# Designing a minibinder for a dienelactone hydrolase family protein

The target is a protein of the dienelactone hydrolase family, or possibly one domain of it. The binder is a 64-residue miniprotein.

Target sequence: MAADLPERLVYAGFSLGAVPAQKLAQTRPGAAGARRYYSCVPLEAFGGVWPEGVPVQIHAMDTDPCFVGEGDVDAAREVAAHAEDAELFLYPGDQHYFADSTLPSYRPEAAALLRARTLEFLATV

Starting binder: MTLDEEMRFIASAEREFARALRRRFPGRSRFSLREMSAVIDESPRMAVLPAGAIPAETARRIPR

In silico complex, binder last:
């Protein structure tokens, strides 16, 4: 009864937006799934526990300085190790926002794969 | 909803969160996780909106 939105929700965050997406996925009951793009936050930020039964996908380029240099890759590996249904997808490259076709960071081949994996995830939640 | 529309929604949610942070902590470009968590807690409507949340049923209907 704590939620104003009783439906099962799928959370998603790009970059900075991964913070609220992860917080709500970790702390609100009934999450249906979580997706993080270009960023990830350590479990300890929001209680140290990944909720049982909540699938998660994390997508980032493997040398993106925002992801690697800020510790996000370590946080992503920790989430993937604790979540029973987790996929961490690391793409070759160094671009932040590589799936946004309106930006110069866009990388079409990696973006197409990210989109396909996103659709597969969404179909199962 | 299409995947493009959903991706634009997620991008908009990030911008709204960034705006909320700058209003709460003027003149800053970096924020701690504790500060960010506080902003999320102070604005419950903003917390759901910046979290890119959609119902699972809506997510399953997004066409390939």
């Amino acid at each position: 009864m704590a939620a104003d939105l009783p439906e099962r929700l799928v959370y998603a965050g790009f970059s900075l937006g991964a913070v609220p997406a992860q917080k709500l996925a970790q702390t609100r009951p009934g999450a249906a799934g979580a997706r993080r793009y270009y960023s990830c936050v350590p479990l300890e930020a929001f209680g140290g526990v990944w909720p049982e039964g909540v699938p998660v996908q994390i997508h980032a380029m493997d040398t993106d300085p925002c992801f690697v240099g800020e510790g996000d890759v370590d946080a992503a590996r920790e989430v993937a190790a604790h979540a029973e249904d987790a996929e961490l997808f690391l793409y070759p490259g160094d671009q932040h926002y590589f799936a946004d076709s309106t930006l110069p960071s866009y990388r079409p081949e990696a973006a197409a794969l990210l989109r396909a994996r996103t659709l597969e995830f969404l179909a199962t939640v | 909803m299409t995947l493009d529309e959903e991706m634009r929604f997620i991008a908009s949610a990030e911008r709204e969160f960034a705006r909320a942070l700058r209003r709460r902590f003027p003149g800053r470009s970096r924020f701690s996780l504790r500060e960010m968590s506080a902003v999320i807690d102070e604005s419950p409507r903003m917390a759901v909106l910046p979290a890119g949340a959609i119902p699972a049923e809506t997510a399953r209907r997004i066409p390939r």

The site spans target strands that include L9 to F14, a helix running from L16 to L24, and a C-terminal helix carrying R115, T118, L119 and L122. It is largely hydrophobic, with charged residues such as R8, K23 and R35 among the nonpolar ones. The starting binder meets it with three helices, a short strand and connecting loops.

Every complex here is a computed model, and every binding outcome is a prediction rather than a measurement. Each mutant is compared with the parent, the best design so far. Position numbers always refer to the binder.

## E to V at position 6, I to V at 10, A to Y at 56

This mutant is predicted to bind more weakly. In the binder's first helix, V6 gives up a salt bridge to target R35 and only grazes target L122. Binder V10 still rests on target A12, G13 and F14, and Y56 adds a hydrogen bond to the backbone of target V125. The uncompensated salt bridge is one plausible cost. The parent stays.

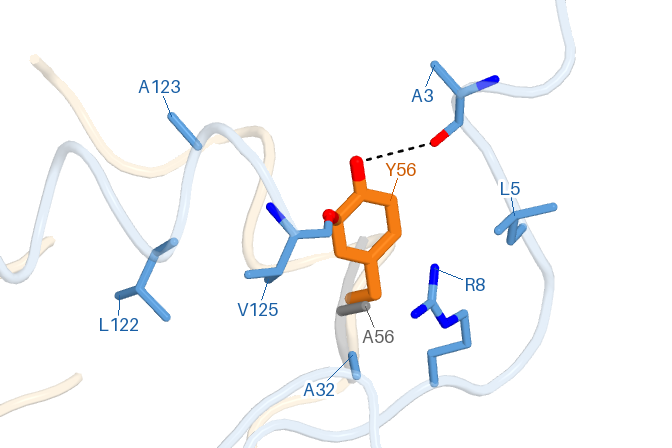
A to Y at position 56 near target R8 and V125, with the old side chain gray, the new one orange and target residues blue. Throughout, dashed lines are the polar contacts of just the one model drawn; a bond that most other predictions lack is treated as absent in the text.

## E to Q at position 14, L to W at 21, R to E at 60

Computed binding drops sharply. Binder Q14 trades the hydrogen bond to target Y97 for bonds to the target backbone. W21 loses the leucine's packing against target L16, and E60, in the third helix, slips away from target V125. With losses at both ends of the site, no single substitution can be blamed. None is kept.

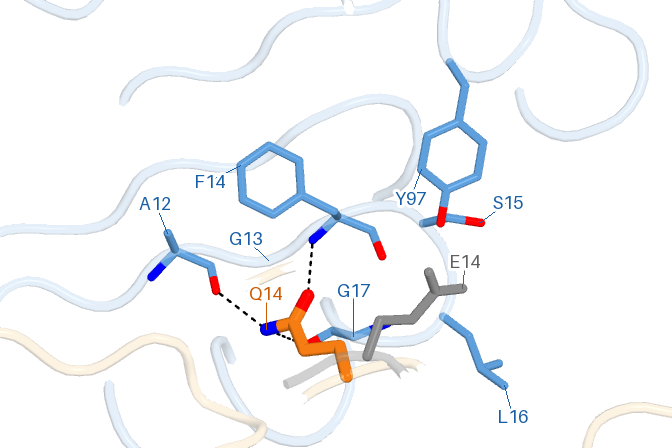
E to Q at position 14, with target A12, F14, G17 and Y97.

## F to L at position 17, A to I at 59

The result is a far poorer predicted binder, and the parent remains. In the parent, binder F17 covers target L16 and P20, while A59 sits against target L122. The mutant has no reliable modeled placement, so its contacts cannot explain the outcome.

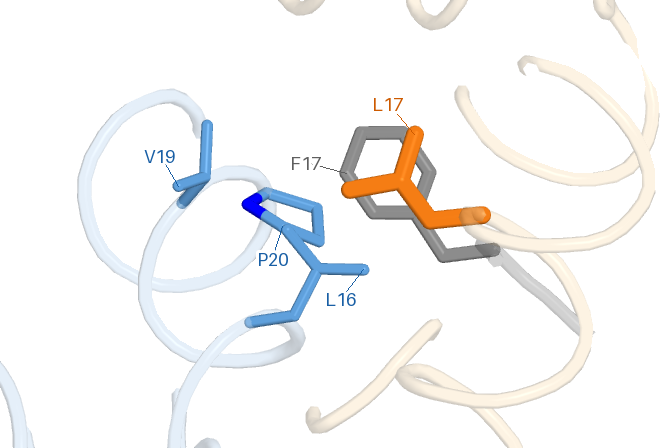
F to L at position 17, with target L16, V19 and P20.

## A to K at position 11, F to H at 17

Predicted binding is weaker. Binder K11 keeps the contact with target F14 and adds a salt bridge to target D100. H17 still touches target P20 but no longer L16. A smaller, more polar ring probably suits this nonpolar surface less well than phenylalanine. Both substitutions are dropped.

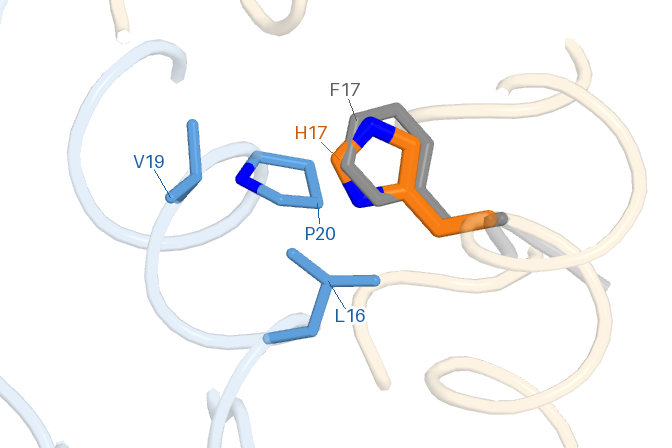
F to H at position 17, with target L16, V19 and P20.

## P to F at position 55, A to F at 59

This pair is predicted to bind much more weakly and is discarded. Binder P55, in the short strand, packs against target L9, and A59 against target L122. Neither phenylalanine holds a stable contact, and the backbone hydrogen bond from binder A56 to target R8 disappears. The rings may be too large for this close approach.

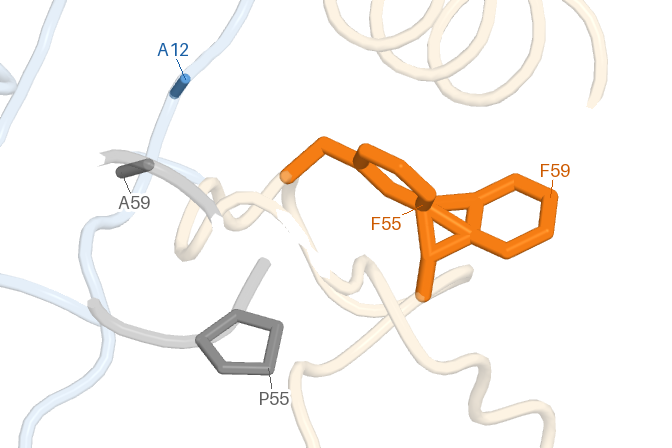
P to F at position 55 and A to F at 59, with target A12 and the old binder laid onto the new pose.

## A to S at position 47, I to R at 54

Computed binding goes down. In a binder loop, S47 gains a hydrogen bond to target R28, and in the strand R54 forms a salt bridge with target E7. However, the backbone bonds from positions 54 and 51 to target V10 and A12 are lost. The new polar contacts apparently do not repay the disrupted strand pairing, and the parent stands.

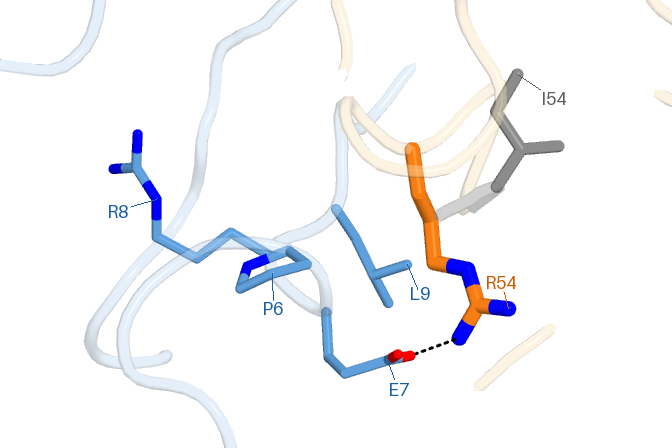
I to R at position 54, with target E7, R8 and L9 and the old binder laid onto the new pose.

## I to S at position 40, A to G at 59

Predicted binding is far weaker, so neither change is carried forward. Binder I40, in the second helix, spans target V19, P20 and K23, whereas serine reaches only P20. G59 loses the contact with target L122. Both substitutions remove nonpolar surface, and glycine may also loosen the third helix.

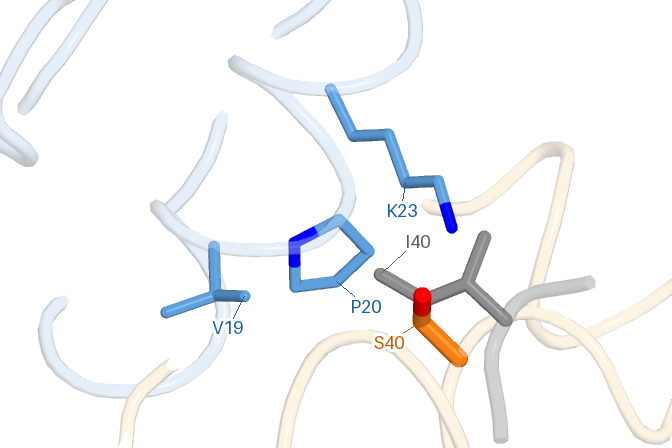
I to S at position 40, with target V19, P20 and K23.

## E to Y at position 6, S to D at 37

This mutant is predicted to bind more tightly and becomes the parent. Binder Y6 exchanges the salt bridge to target R35 for packing against target T118 and L122, a span that valine was presumably too short to cover. D37 turns hydrogen bonding with target K23 into a salt bridge. Binder G52 also gains a backbone bond to target A12. Either substitution, or both, could supply the gain.

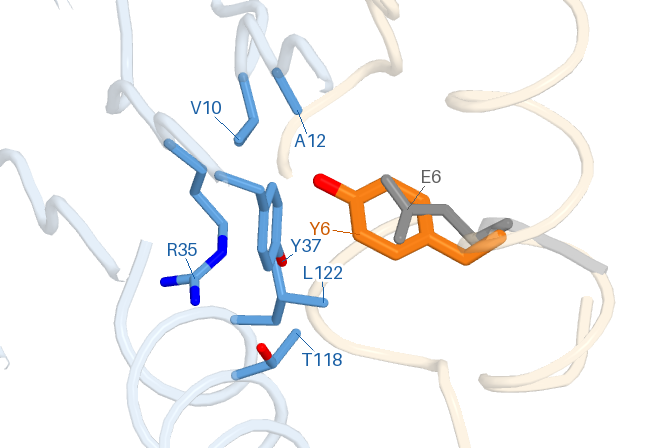
E to Y at position 6, with target R35, Y37, T118 and L122.

## D to E at position 4, A to K at 18, P to L at 44

Computed binding goes up, and these substitutions join the parent. Binder E4 loses the salt bridge to target R115. K18 packs against target L16, which alanine hardly reached, probably using the nonpolar part of its chain. At the end of the second helix, L44 meets target L24, where proline had no lasting contact. Binder L49 also settles on that leucine, and Y6 hydrogen-bonds to target Y37. Added nonpolar packing plausibly outweighs the lost ion pair.

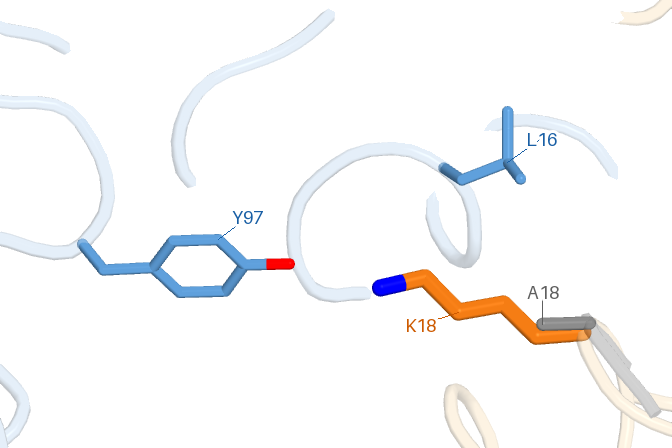
A to K at position 18, with target L16 and Y97.

## D to E at position 37, G to S at 52, I to R at 54

The mutant is a much poorer predicted binder, and its pose shifts. Binder E37 keeps the salt bridge to target K23 and touches F46 as well. S52 and R54, however, lose their backbone bonds to target A12 and V10. As with the earlier arginine at 54, broken strand pairing is a likely cause. The parent is unchanged.

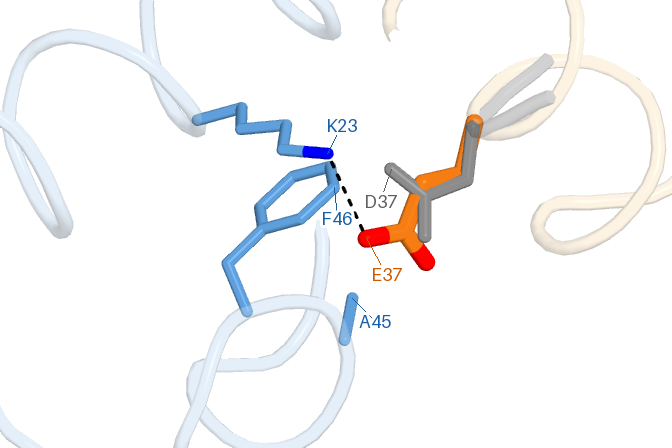
D to E at position 37, with target K23, A45 and F46.

## L to H at position 21, L to R at 49, A to N at 56

Predicted binding falls steeply. Binder H21 still touches target L16, and N56 keeps the backbone bond to target R8. The clearest change is in the loop, where R49 leaves target L24 and R28 for M1. Arginine may fit poorly between a leucine and another positive charge, though its effect is not isolated. Nothing is retained.

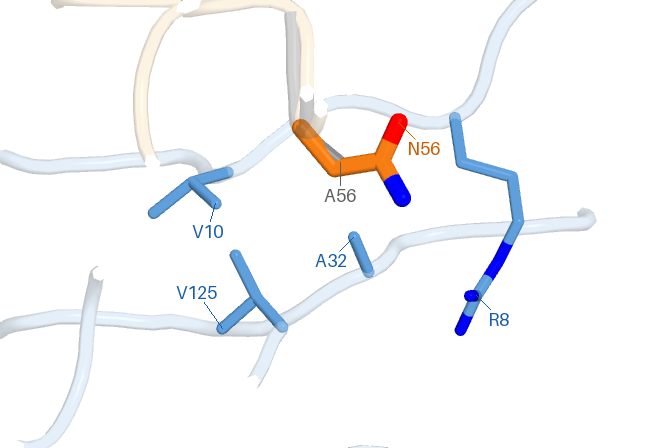
A to N at position 56, with target R8, A32 and V125.

## L to N at position 44, A to R at 51

This pair is also predicted to bind far more weakly and is set aside. Binder N44 loses target L24. R51 abandons the alanine's place against target P20 and A21 and merely brushes L9, while binder P50 comes off target P20. Polar side chains seem ill suited to this nonpolar face.

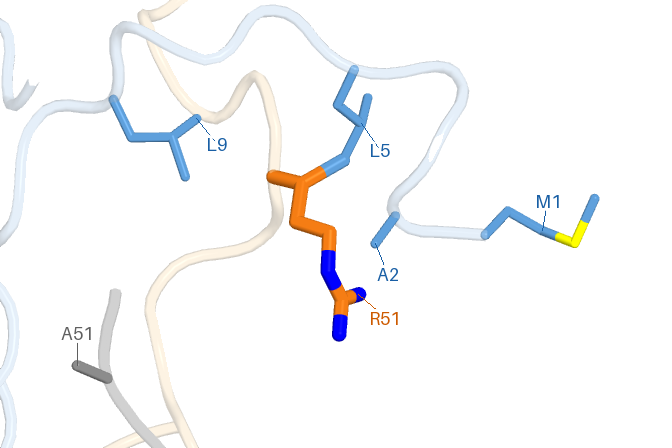
A to R at position 51, with target L5 and L9 and the old binder laid onto the new pose.

## A to F at position 51, R to P at 60, R to K at 64

Computed binding goes down by a large margin. Binder F51 packs against target P20 and L24, but L49 loses target L24 and R28, suggesting that the ring crowds the loop. P60 touches target L122 but loses the hydrogen bond to V125, and proline may distort its helix. Binder K64 gives up a marginal contact with target L119. The parent stays.

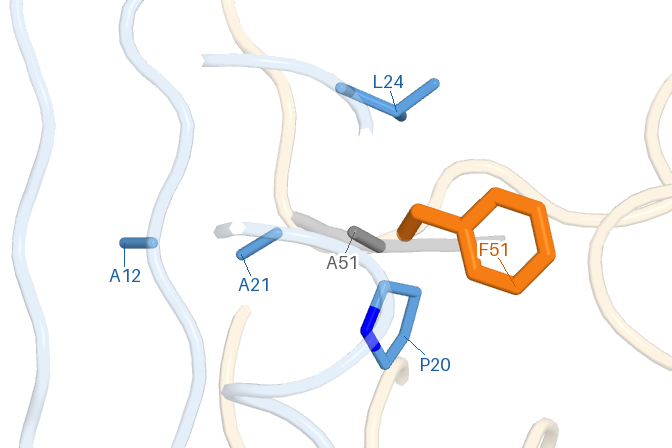
A to F at position 51, with target P20, A21 and L24.

## M to I at position 36, A to M at 56

Predicted binding is about the same. Binder I36 covers target L16 and V19 as methionine does. M56 preserves the backbone bond to target R8 and adds packing on A32. The main contacts survive, but without a gain the substitutions are not adopted.

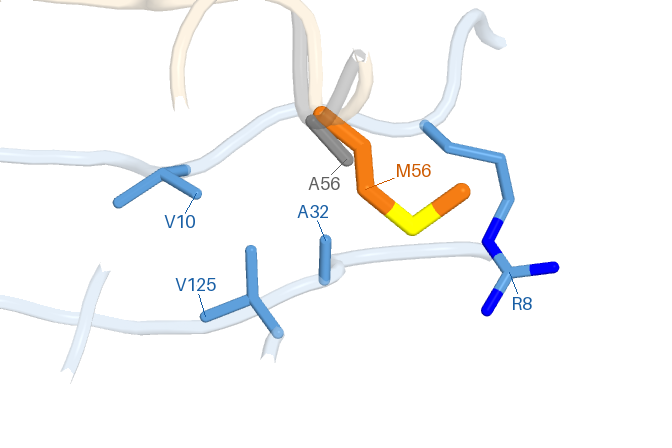
A to M at position 56, with target R8, A32 and V125.

## A to L at position 53, I to L at 54, R to N at 60

This mutant is a poorer predicted binder and is not kept. Binder L53 extends its packing from target Y11 to L5 and L9. L54 retains the bond to target V10 and reaches L122. N60 removes a like-charge approach to target R8 and hydrogen-bonds to the target's C-terminal backbone. These local changes do not explain the decline, but binder Y6 loses target Y37 and T118, which may contribute.

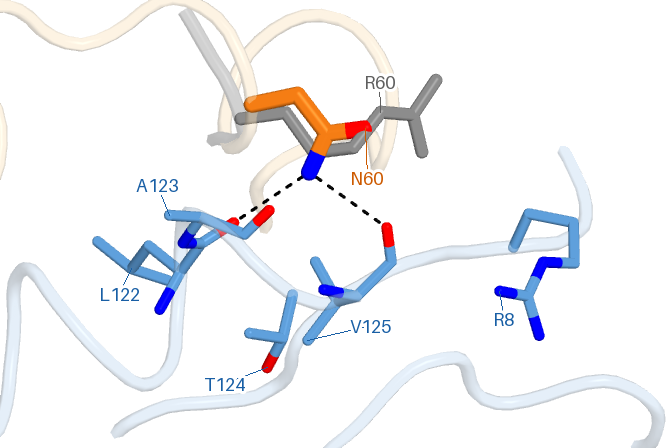
R to N at position 60, with target R8, L122, A123 and V125.

## I to V at position 54, R to F at 64

Computed binding is essentially unchanged, and so is the parent. Binder V54 maintains the backbone bond to target V10, as expected of another branched, strand-favoring residue. F64 packs against target L119, which arginine only skims, while binder Y6 loses its hydrogen bond to target Y37.

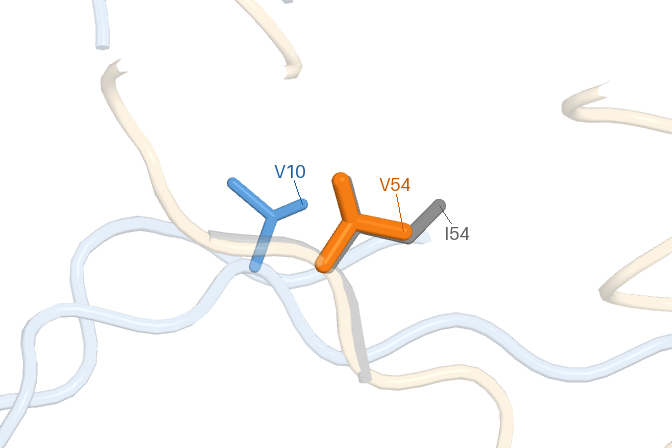
I to V at position 54, with target V10.

## I to V at position 10, F to D at 17, D to K at 37

Predicted binding is much weaker. Binder V10 again keeps its contacts with target A12, G13 and F14. D17 scarcely reaches target P20 and puts a charge beside a nonpolar patch. K37 forfeits the salt bridge to target K23 and turns toward A45 and F46. The changes at 17 and 37 are the likelier costs, and the mutant is dropped.

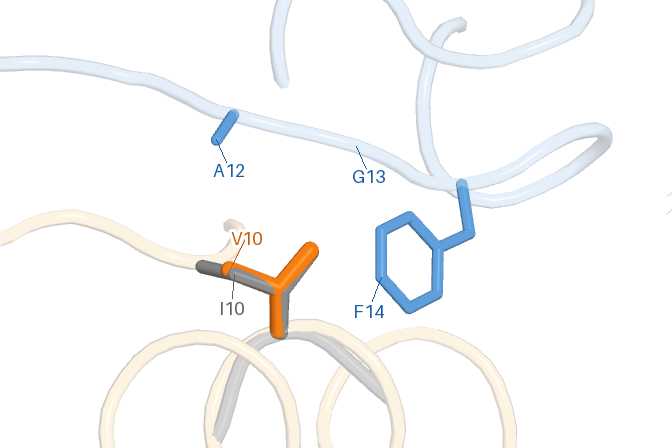
I to V at position 10, with target A12, G13 and F14.

## L to I at position 3, A to N at 56

This mutant is predicted to bind about as tightly as the parent, which stays. Binder I3 keeps target R115 and L119 and adds T118. N56 retains its backbone bond to target R8 and hydrogen-bonds to the backbone of V125. Its tolerance here suggests that the earlier loss with N56 came from position 21 or 49.

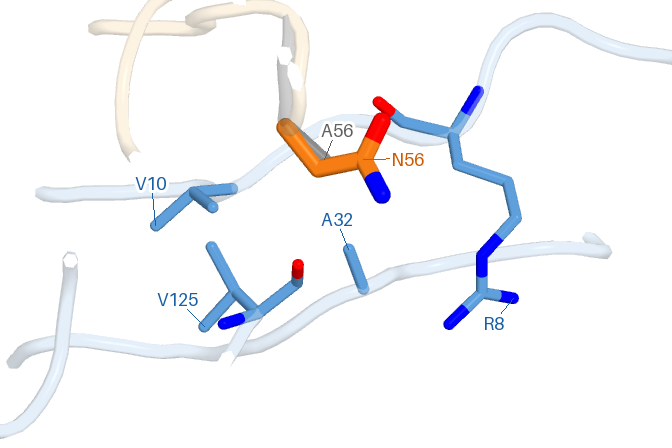
A to N at position 56, with target R8, A32 and V125.

## The final design

The best design carries D to E at position 4, E to Y at 6, A to K at 18, S to D at 37 and P to L at 44. It is predicted to bind far more tightly than the starting binder, with a confidently modeled interface.

Final binder: MTLEEYMRFIASAEREFKRALRRRFPGRSRFSLREMDAVIDESLRMAVLPAGAIPAETARRIPR

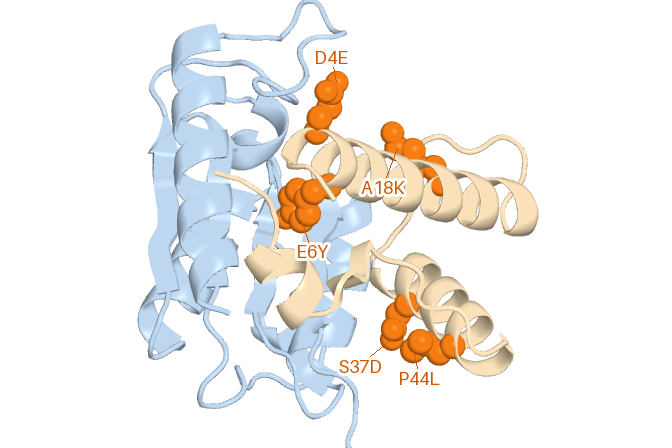
The final complex, with the target pale blue, the binder pale orange and the side chains that differ from the start as orange spheres.

## What this target wants from a binder

The predictions favor broad nonpolar coverage, although substitutions made together leave each position's role an inference. In the binder's first helix, Y6 lies on target T118 and L122, I10 on A12 to F14, F17 on P20, and K18 and L21 on L16, while E14 hydrogen-bonds to target Y97. Positions 36, 40, 44 and 49 suit hydrophobic side chains that cover target V19, P20 and L24. Acidic residues at 37 and 41 complement target K23.

The models also favor intact backbone pairing from positions 52, 54 and 56 to target A12, V10 and R8. That argues for glycine at 52, isoleucine or valine at 54, proline at 55, and alanine at the close approaches of 51 and 59. Positions 3, 36, 56 and 64 appear to allow some variation.

Predicted binding is weaker in mutants that put polar residues at 17, 40, 44 or 49, arginine at 54, lysine at 37, or bulk at 51 and 59. It is also weaker in every mutant that replaces F17 or R60. An extra salt bridge or hydrogen bond is not favored when it comes at the expense of packing or strand pairing.